A helical protein surface that mixes hydrophobic patches with charged side chains poses two problems at once: a binder must cover the nonpolar parts closely and find partners for the charges beside them. This site, on a periplasmic heavy metal sensor from Bacteroidia, offered leucine, isoleucine, proline and threonine, interspersed with arginines and carboxylates.

The target sequence, possibly one domain of the protein, was: MKKILVFVLVTVLAMGSGSAQQRDPGIRLRAEIEGLTNALNLSQEDVAKITPIVTEAQTKQIEAFSKMREEGKLDRFQMHDEITKMRAETDKKLKEVLTPEQGAKLDAHRKKQAQDKAKKMQGQ

The starting binder was a nanobody: QVQLVESGGGLVQAGGTLKLSCAASGSTSGIFFMAWYRQAPGKQRELVASIINGIFTFYADSVKGRFTISKDNAENTLYLRMNSLKPEDTAVYYCKALQGEDGKIYDYWGQGTQVTVSS

In silico complex, binder last:
């Protein structure tokens, strides 16, 4: 009966604004690793191999955006260009530990992510 | 498999300092993310600070410059040093960890420690 309170607390935390959730590194790491696992049908061993790569990529992203924010360079073009460069570097590292088939699925997954992001920015 | 126990909370006057601890025990290998969250009465739980791989830190804007997160890897203990405390910092503070194990990601939460800042 009192287990409903625990559910409500978890739901309330998850209701943080989209910007607040996007700034939570733990939520972002979990989402990225799970998203790759599902999209690429990763094995237990594959997940262990990609986790340090994804983790490093996110720390570099956070550092780069913090620097751009401090320098007043957070415009849409510069952010897009930097994200694209960092994503390409990360995907190269991922493909070194994935099969060619998984690498092709990674490319498809990245395309879908970019399409979903573009639709969200337009339809908001 | 991982247990998180917070301590160091209490009552402090505004402008004061507290240091929170979160001891991680059990099968702690594979923890790659730890963080402090807080929840004030009637509000949503919010991220305060996080640390990735014991090295890279992130802070909420509301605490940046006042709070410092750190981790002692030898003791598997996460710290939050809170300086220049304000009444708005009054909350229950929770420790969180993410662990990669057996191809899965596990979330662990502590039970929380109360911090009360009086004016």
């Amino acid at each position: 009966m009192k287990k409903i309170l625990v559910f409500v607390l978890v739901t309330v935390l998850a209701m943080g604004s989209g910007s607040a959730q996007q700034r939570d590194p733990g939520i972002r790491l979990r989402a990225e690793i799970e998203g790759l696992t599902n999209a690429l049908n990763l094995s237990q061993e594959d997940v262990a191999k990609i986790t340090p790569i994804v983790t490093e990529a996110q720390t570099k992203q956070i550092e780069a955006f913090s620097k751009m924010r401090e320098e007043g360079k957070l415009d849409r073009f510069q952010m897009h260009d930097e994200i694209t460069k960092m994503r390409a570097e990360t995907d190269k590292k991922l493909k070194e530990v994935l099969t060619p088939e998984q690498g092709a699925k990674l490319d498809a997954h990245r395309k879908k992510q970019a399409q979903d992001k573009a639709k969200k920015m337009q339809g908001q | 498999q991982v247990q998180l126990v917070e301590s160091g909370g209490g009552l402090v006057q505004a402008g004061g300092t507290l240091k929170l601890s979160c001891a991680a025990s059990g099968s702690t290998s594979g923890i790659f993310f730890m963080a402090w969250y807080r929840q004030a009465p009637g509000k949503q739980r919010e991220l305060v600070a996080s640390i990735i791989n014991g090295i890279f830190t992130f802070y909420a804007d509301s605490v940046k410059g006042r709070f410092t997160i750190s981790k002692d890897n030898a003791e598997n203990t996460l710290y939050l040093r809170m300086n220049s405390l304000k009444p708005e910092d009054t909350a229950v503070y929770y420790c969180k960890a993410l662990q990669g194990e057996d191809g899965k990601i596990y979330d662990y939460w502590g039970q929380g420690t109360q911090v009360t800042v009086s004016s």

Residues are numbered sequentially along each chain, not by an antibody scheme. All structures and binding outcomes were computational estimates, and none was measured.

The first step changed two binder residues in CDR2, Ile55 to Arg and Phe56 to Val. Ile55 had no stable contact, while Phe56 lay against the target's Thr59, Ile62 and Glu63. The variant was predicted to bind more tightly and became the parent, the design on which further changes were made. Val56 kept the same partners, and Arg55 formed salt bridges with target Glu56 and Glu63. Charge pairing probably helped, although the changes were not tested separately.

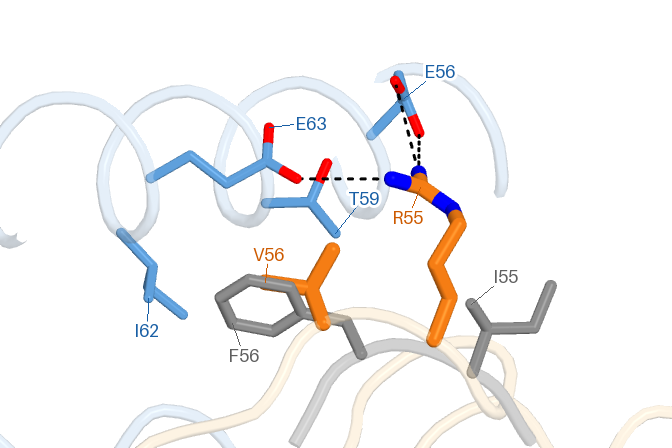
Ile55 to Arg and Phe56 to Val, with old side chains gray, new ones orange, and target Glu56, Thr59, Ile62 and Glu63 blue. Here and below, any dashes link polar atoms that lie close in one sampled model; the text goes by what most predictions agree on, which may be fewer bonds.

The next step combined Phe58 to Trp in CDR2 with Gly103 to His in CDR3. Phe58 rested on the target's Arg23 and Pro25, and Gly103 grazed its Gln44 and Val47. Predicted binding was far weaker, and the parent was kept. The complex could not be modelled reliably, so contacts offered no explanation; either larger residue may have lacked room.

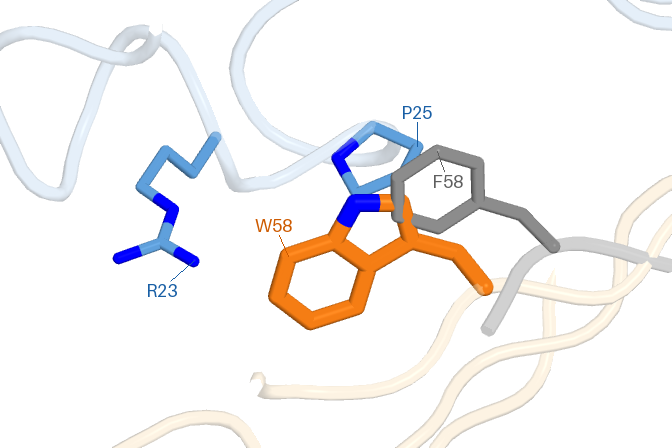
Phe58 to Trp beside target Arg23 and Pro25.

In CDR3, Ile105 touched target Arg30 and Ile33, and its backbone hydrogen-bonded to that arginine. Changing Ile105 to Trp lowered predicted affinity, and the change was dropped. The indole also reached target Leu29 and Thr51, hydrogen-bonding to the latter, but the backbone bond disappeared and binder Ile52 lost touch with Leu29. Accommodating the ring apparently cost more than its new contacts returned.

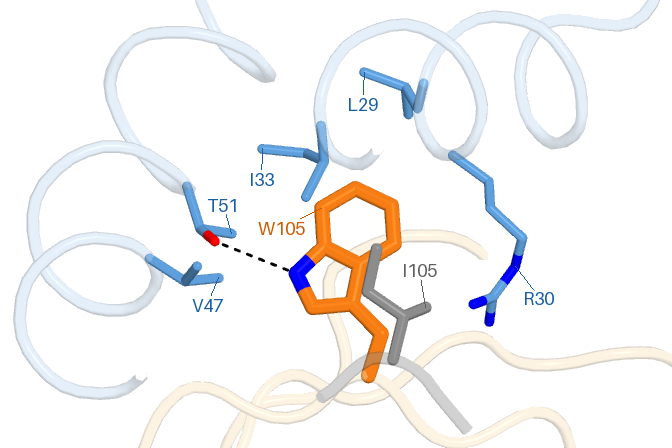
Ile105 to Trp among target Leu29, Arg30, Ile33 and Thr51.

Ile52 to Tyr replaced a CDR2 side chain that met the target's Leu29 and Thr59. This variant greatly underperformed the parent in silico and was discarded. No dependable binding geometry emerged, though a rigid phenol might plausibly fit poorly in a space suited to isoleucine.

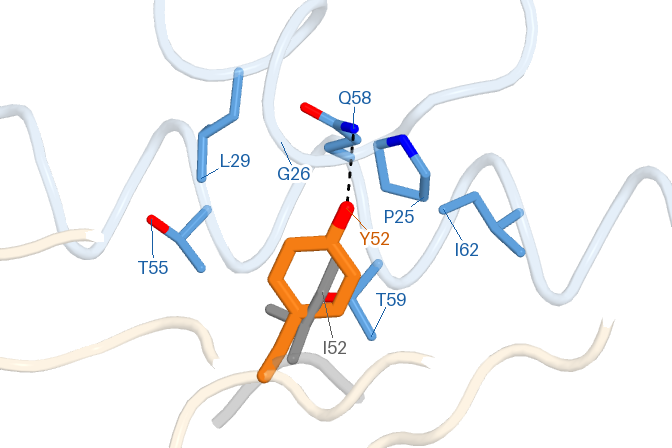
Ile52 to Tyr with target Pro25, Leu29, Thr59 and Ile62.

Phe33 to Met altered CDR1 where a ring covered target Pro25, Gly26 and Leu29. Predicted affinity was much lower, so the parent stood. Met33 retained only Gly26, the binder shifted, and its Ile52 left target Leu29 and Thr59 for Pro25. The flat ring had probably helped seat this parent in a way the flexible thioether could not.

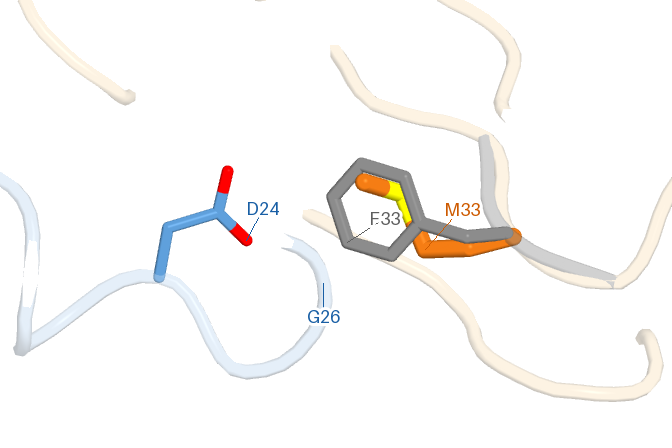
Phe33 to Met near target Asp24 and Gly26, with the old binder superimposed on the new pose.

Ile52 to Trp was then paired with Asn53 to His. The isoleucine contacted target Leu29 and Thr59, while the asparagine only brushed Thr55 and Glu56. The pair was predicted to destabilize the complex and was not kept. Trp52 met target Pro25, Gln58, Thr59 and Ile62, and His53 hydrogen-bonded to Thr59. However, the binder moved, and its framework Tyr37 lost a hydrogen bond to target Asp24, suggesting that the added bulk disturbed the fit elsewhere.

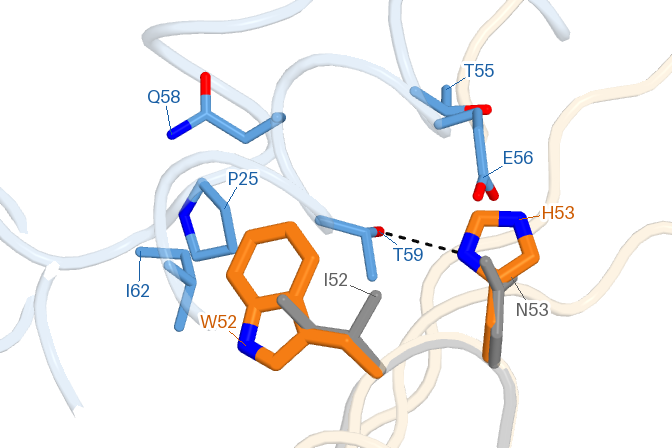
Ile52 to Trp and Asn53 to His near target Pro25, Thr55, Gln58, Thr59 and Ile62, with the old binder overlaid on the new pose.

Phe33 to Glu put a charge in place of the ring over target Pro25, Gly26 and Leu29. The variant was predicted to bind more weakly, leaving the parent unchanged. Glu33 hydrogen-bonded to the backbone of Gly26 but gave up the other two partners and sat near target Asp24. Lost nonpolar contact and repulsion between carboxylates were both plausible costs.

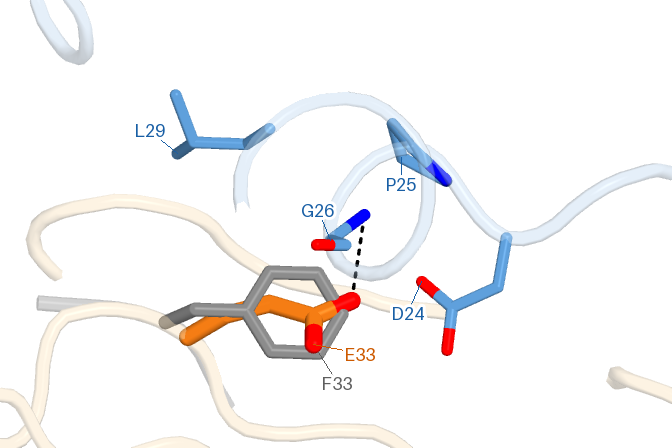
Phe33 to Glu beside target Asp24, Pro25, Gly26 and Leu29.

Three changes came together next: Ser50 to Asn, Leu98 to Phe and Gly103 to Asn. Ser50 skimmed target Pro25, Leu98 contacted target Gly26, and Gly103 lay just within reach of target Gln44 and Val47. Predicted binding was much weaker, and all three were abandoned. Without a trustworthy model the cause remained unclear, although every change added volume and crowding was possible.

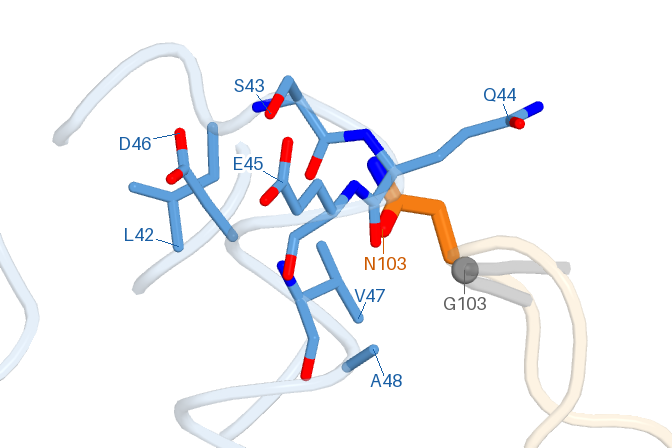
Gly103 to Asn near target Gln44, Val47 and Ala48, with the variant placed on the earlier design's pose.

Ser50 to Gly and Phe58 to Tyr both bordered target Pro25, which the serine touched lightly and the phenylalanine contacted along with Arg23. Predicted affinity was about the same, and the parent was retained. Gly50 made no lasting contact, and Tyr58 kept only Pro25. Preserving a six-membered ring against the proline may have been sufficient.

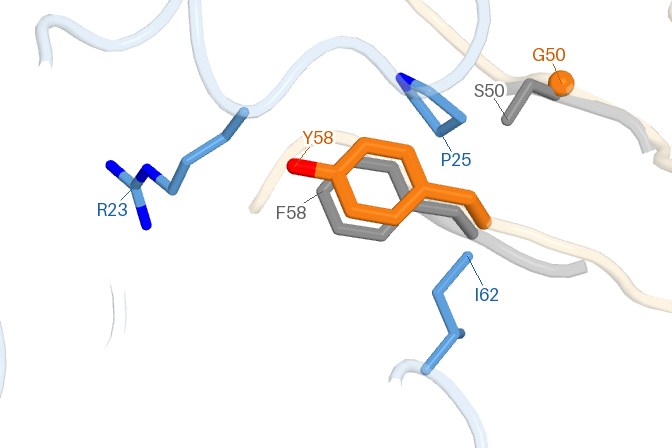
Ser50 to Gly and Phe58 to Tyr with target Arg23, Pro25 and Ile62.

Ile105 to Leu moved the branch point of the side chain lying against target Arg30 and Ile33. This change was predicted to stabilize the complex and was carried forward. Leu105 kept both partners and the backbone hydrogen bond to Arg30, so the contacts did not explain the gain. Leucine may simply have occupied the space with less strain.

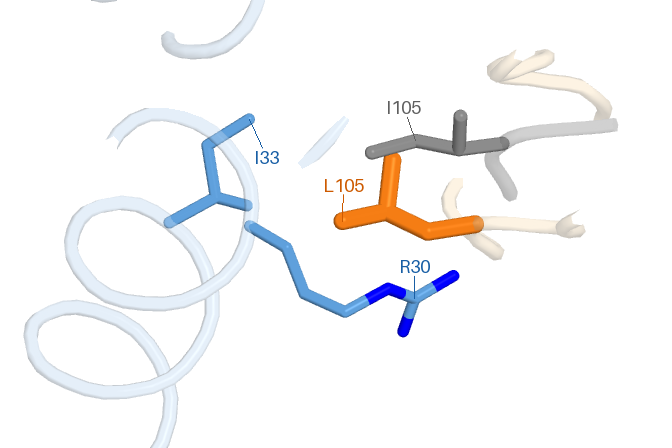
Ile105 to Leu against target Arg30 and Ile33.

The new parent received Phe32 to Tyr, Phe33 to Glu and Gly100 to Val. Phe32 touched target Leu29, Thr51 and Thr55, Phe33 covered target Pro25, Gly26 and Leu29, and Gly100 had no regular partner. The combination outperformed the parent in silico and replaced it. Tyr32 lay along target Thr51, Pro52 and Thr55, Val100 reached Thr51, and binder Ile52 exchanged Leu29 for Pro25 and Ile62. Glu33 touched Gly26, again close to Asp24. Since Glu33 alone had been unfavorable in the earlier parent, the new packing around Thr51 may have compensated for it, but no single change could be credited.

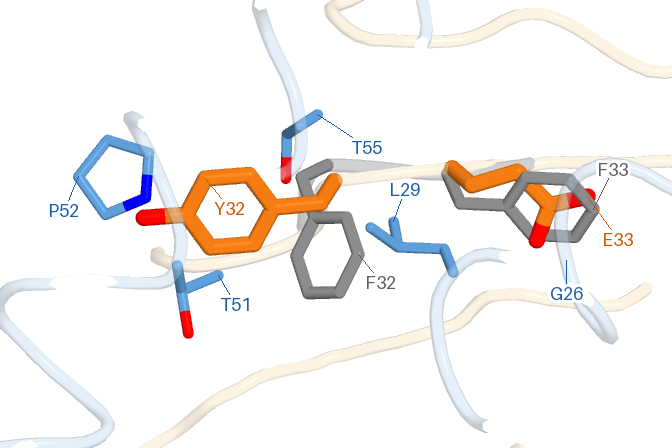
Phe32 to Tyr and Phe33 to Glu near target Gly26, Leu29, Thr51, Pro52 and Thr55, with the old binder overlaid on the new pose.

Val56 to Leu lengthened the side chain facing target Thr59, Ile62 and Glu63. Predicted affinity fell, and valine stayed. Leu56 had the same partners, but binder Ile52 lost target Thr59 and Ile62, and binder Ser50 lost Pro25. The extra carbon seemed to loosen neighboring contacts.

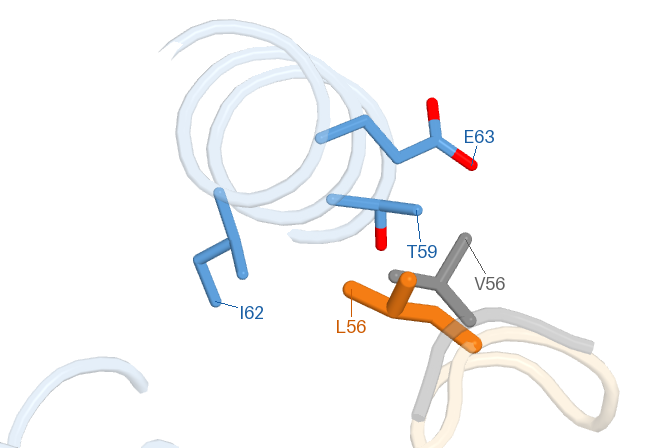
Val56 to Leu facing target Thr59, Ile62 and Glu63.

Leu105 to Asp introduced a carboxylate where leucine met target Arg30 and Ile33. The variant was predicted to bind far more weakly and was set aside. It yielded no credible arrangement of the complex. Although an acid can pair with arginine, this position probably needed hydrocarbon, and binder Asp107 already supplied a countercharge for Arg30.

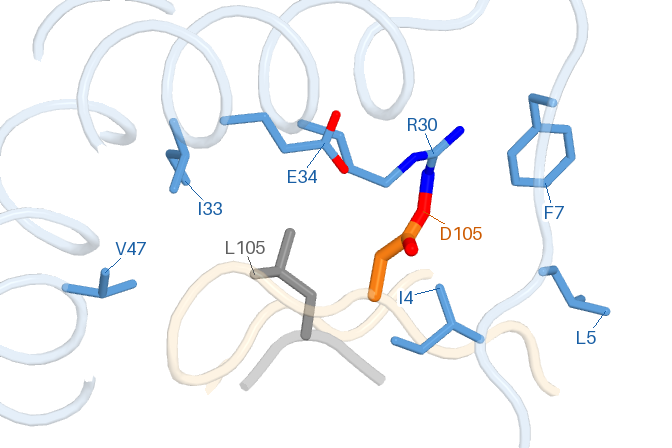
Leu105 to Asp with target Arg30, Ile33 and Glu34.

Another step restored three starting residues: Tyr32 to Phe, Val56 to Phe and Leu105 to Ile. On the target, the tyrosine touched Thr51, Pro52 and Thr55; the valine, Thr59, Ile62 and Glu63; and the leucine, Arg30 and Ile33. Predicted binding was weaker, so the parent remained. In a shifted complex, Phe32 met target Pro25, Leu29 and Thr55, Phe56 traded Thr59 for Ser66, and Ile105 traded Ile33 for Leu29. Binder Tyr37 also lost its hydrogen bond to Asp24. The outcome probably reflected this wider rearrangement and could not be assigned to one reversion.

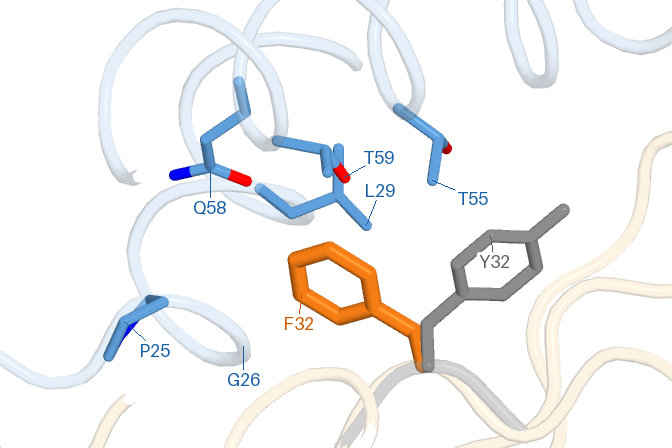
Tyr32 to Phe near target Pro25, Leu29 and Thr55, with the old binder superimposed on the new pose.

Tyr32 to Gln was combined with Ile52 to Leu. The ring lay along target Thr51, Pro52 and Thr55, and the isoleucine against target Pro25, Thr59 and Ile62. Predicted affinity hardly changed, and neither change was adopted. Gln32 touched target Leu29 and Thr51 and hydrogen-bonded to Thr55, while Leu52 met Gln58 and Thr59. Gains and losses may have roughly cancelled.

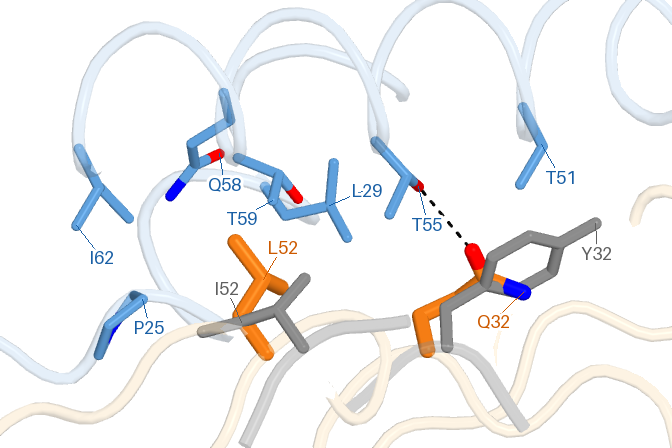
Tyr32 to Gln and Ile52 to Leu among target Leu29, Thr51, Thr55, Gln58 and Thr59.

Asn53 to Leu removed an amide that hydrogen-bonded to target Glu56 and touched Thr59. The variant performed about as well as the parent in silico and did not replace it. Leu53 leaned on target Thr55 instead, perhaps offsetting the lost hydrogen bond with nonpolar contact.

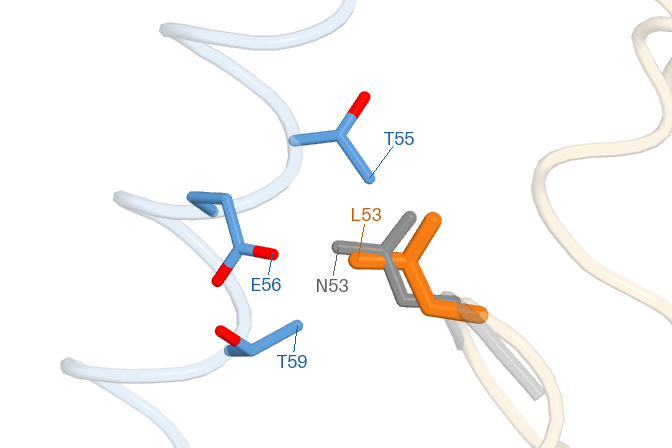
Asn53 to Leu beside target Thr55, Glu56 and Thr59.

The best design overall thus carried Tyr32, Glu33, Arg55, Val56, Val100 and Leu105. It was predicted to bind far more tightly than the starting nanobody, through a confidently modelled interface.

Its sequence was: QVQLVESGGGLVQAGGTLKLSCAASGSTSGIYEMAWYRQAPGKQRELVASIINGRVTFYADSVKGRFTISKDNAENTLYLRMNSLKPEDTAVYYCKALQVEDGKLYDYWGQGTQVTVSS

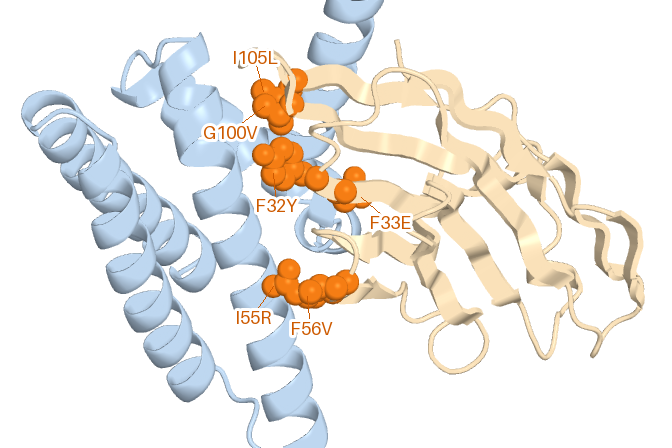
The whole final complex, with the target pale blue, the binder pale orange and side chains that differ from the start as orange spheres.

For this target, the predictions favored moderately sized aliphatic side chains at the hydrophobic patches: binder Leu105 against target Arg30 and Ile33, and binder Ile52 and Val56 against target Thr59 and Ile62. They accepted Phe or Tyr at binder position 58 over target Pro25, and favored Tyr32 and Val100 around target Thr51 as a set with Glu33. Polar partners completed the modelled interface, with binder Arg55, Asp61 and Asp107 pairing with target Glu56, Arg23 and Arg30, respectively, and binder Tyr37 hydrogen-bonding to target Asp24. Binder position 53 tolerated either Asn or Leu. The predictions argued against large aromatics at 52 or 105, an acid at 105, leucine at 56, and replacing Phe33 by Met or Glu alone. Added bulk was generally disfavored when it displaced contacts already in place.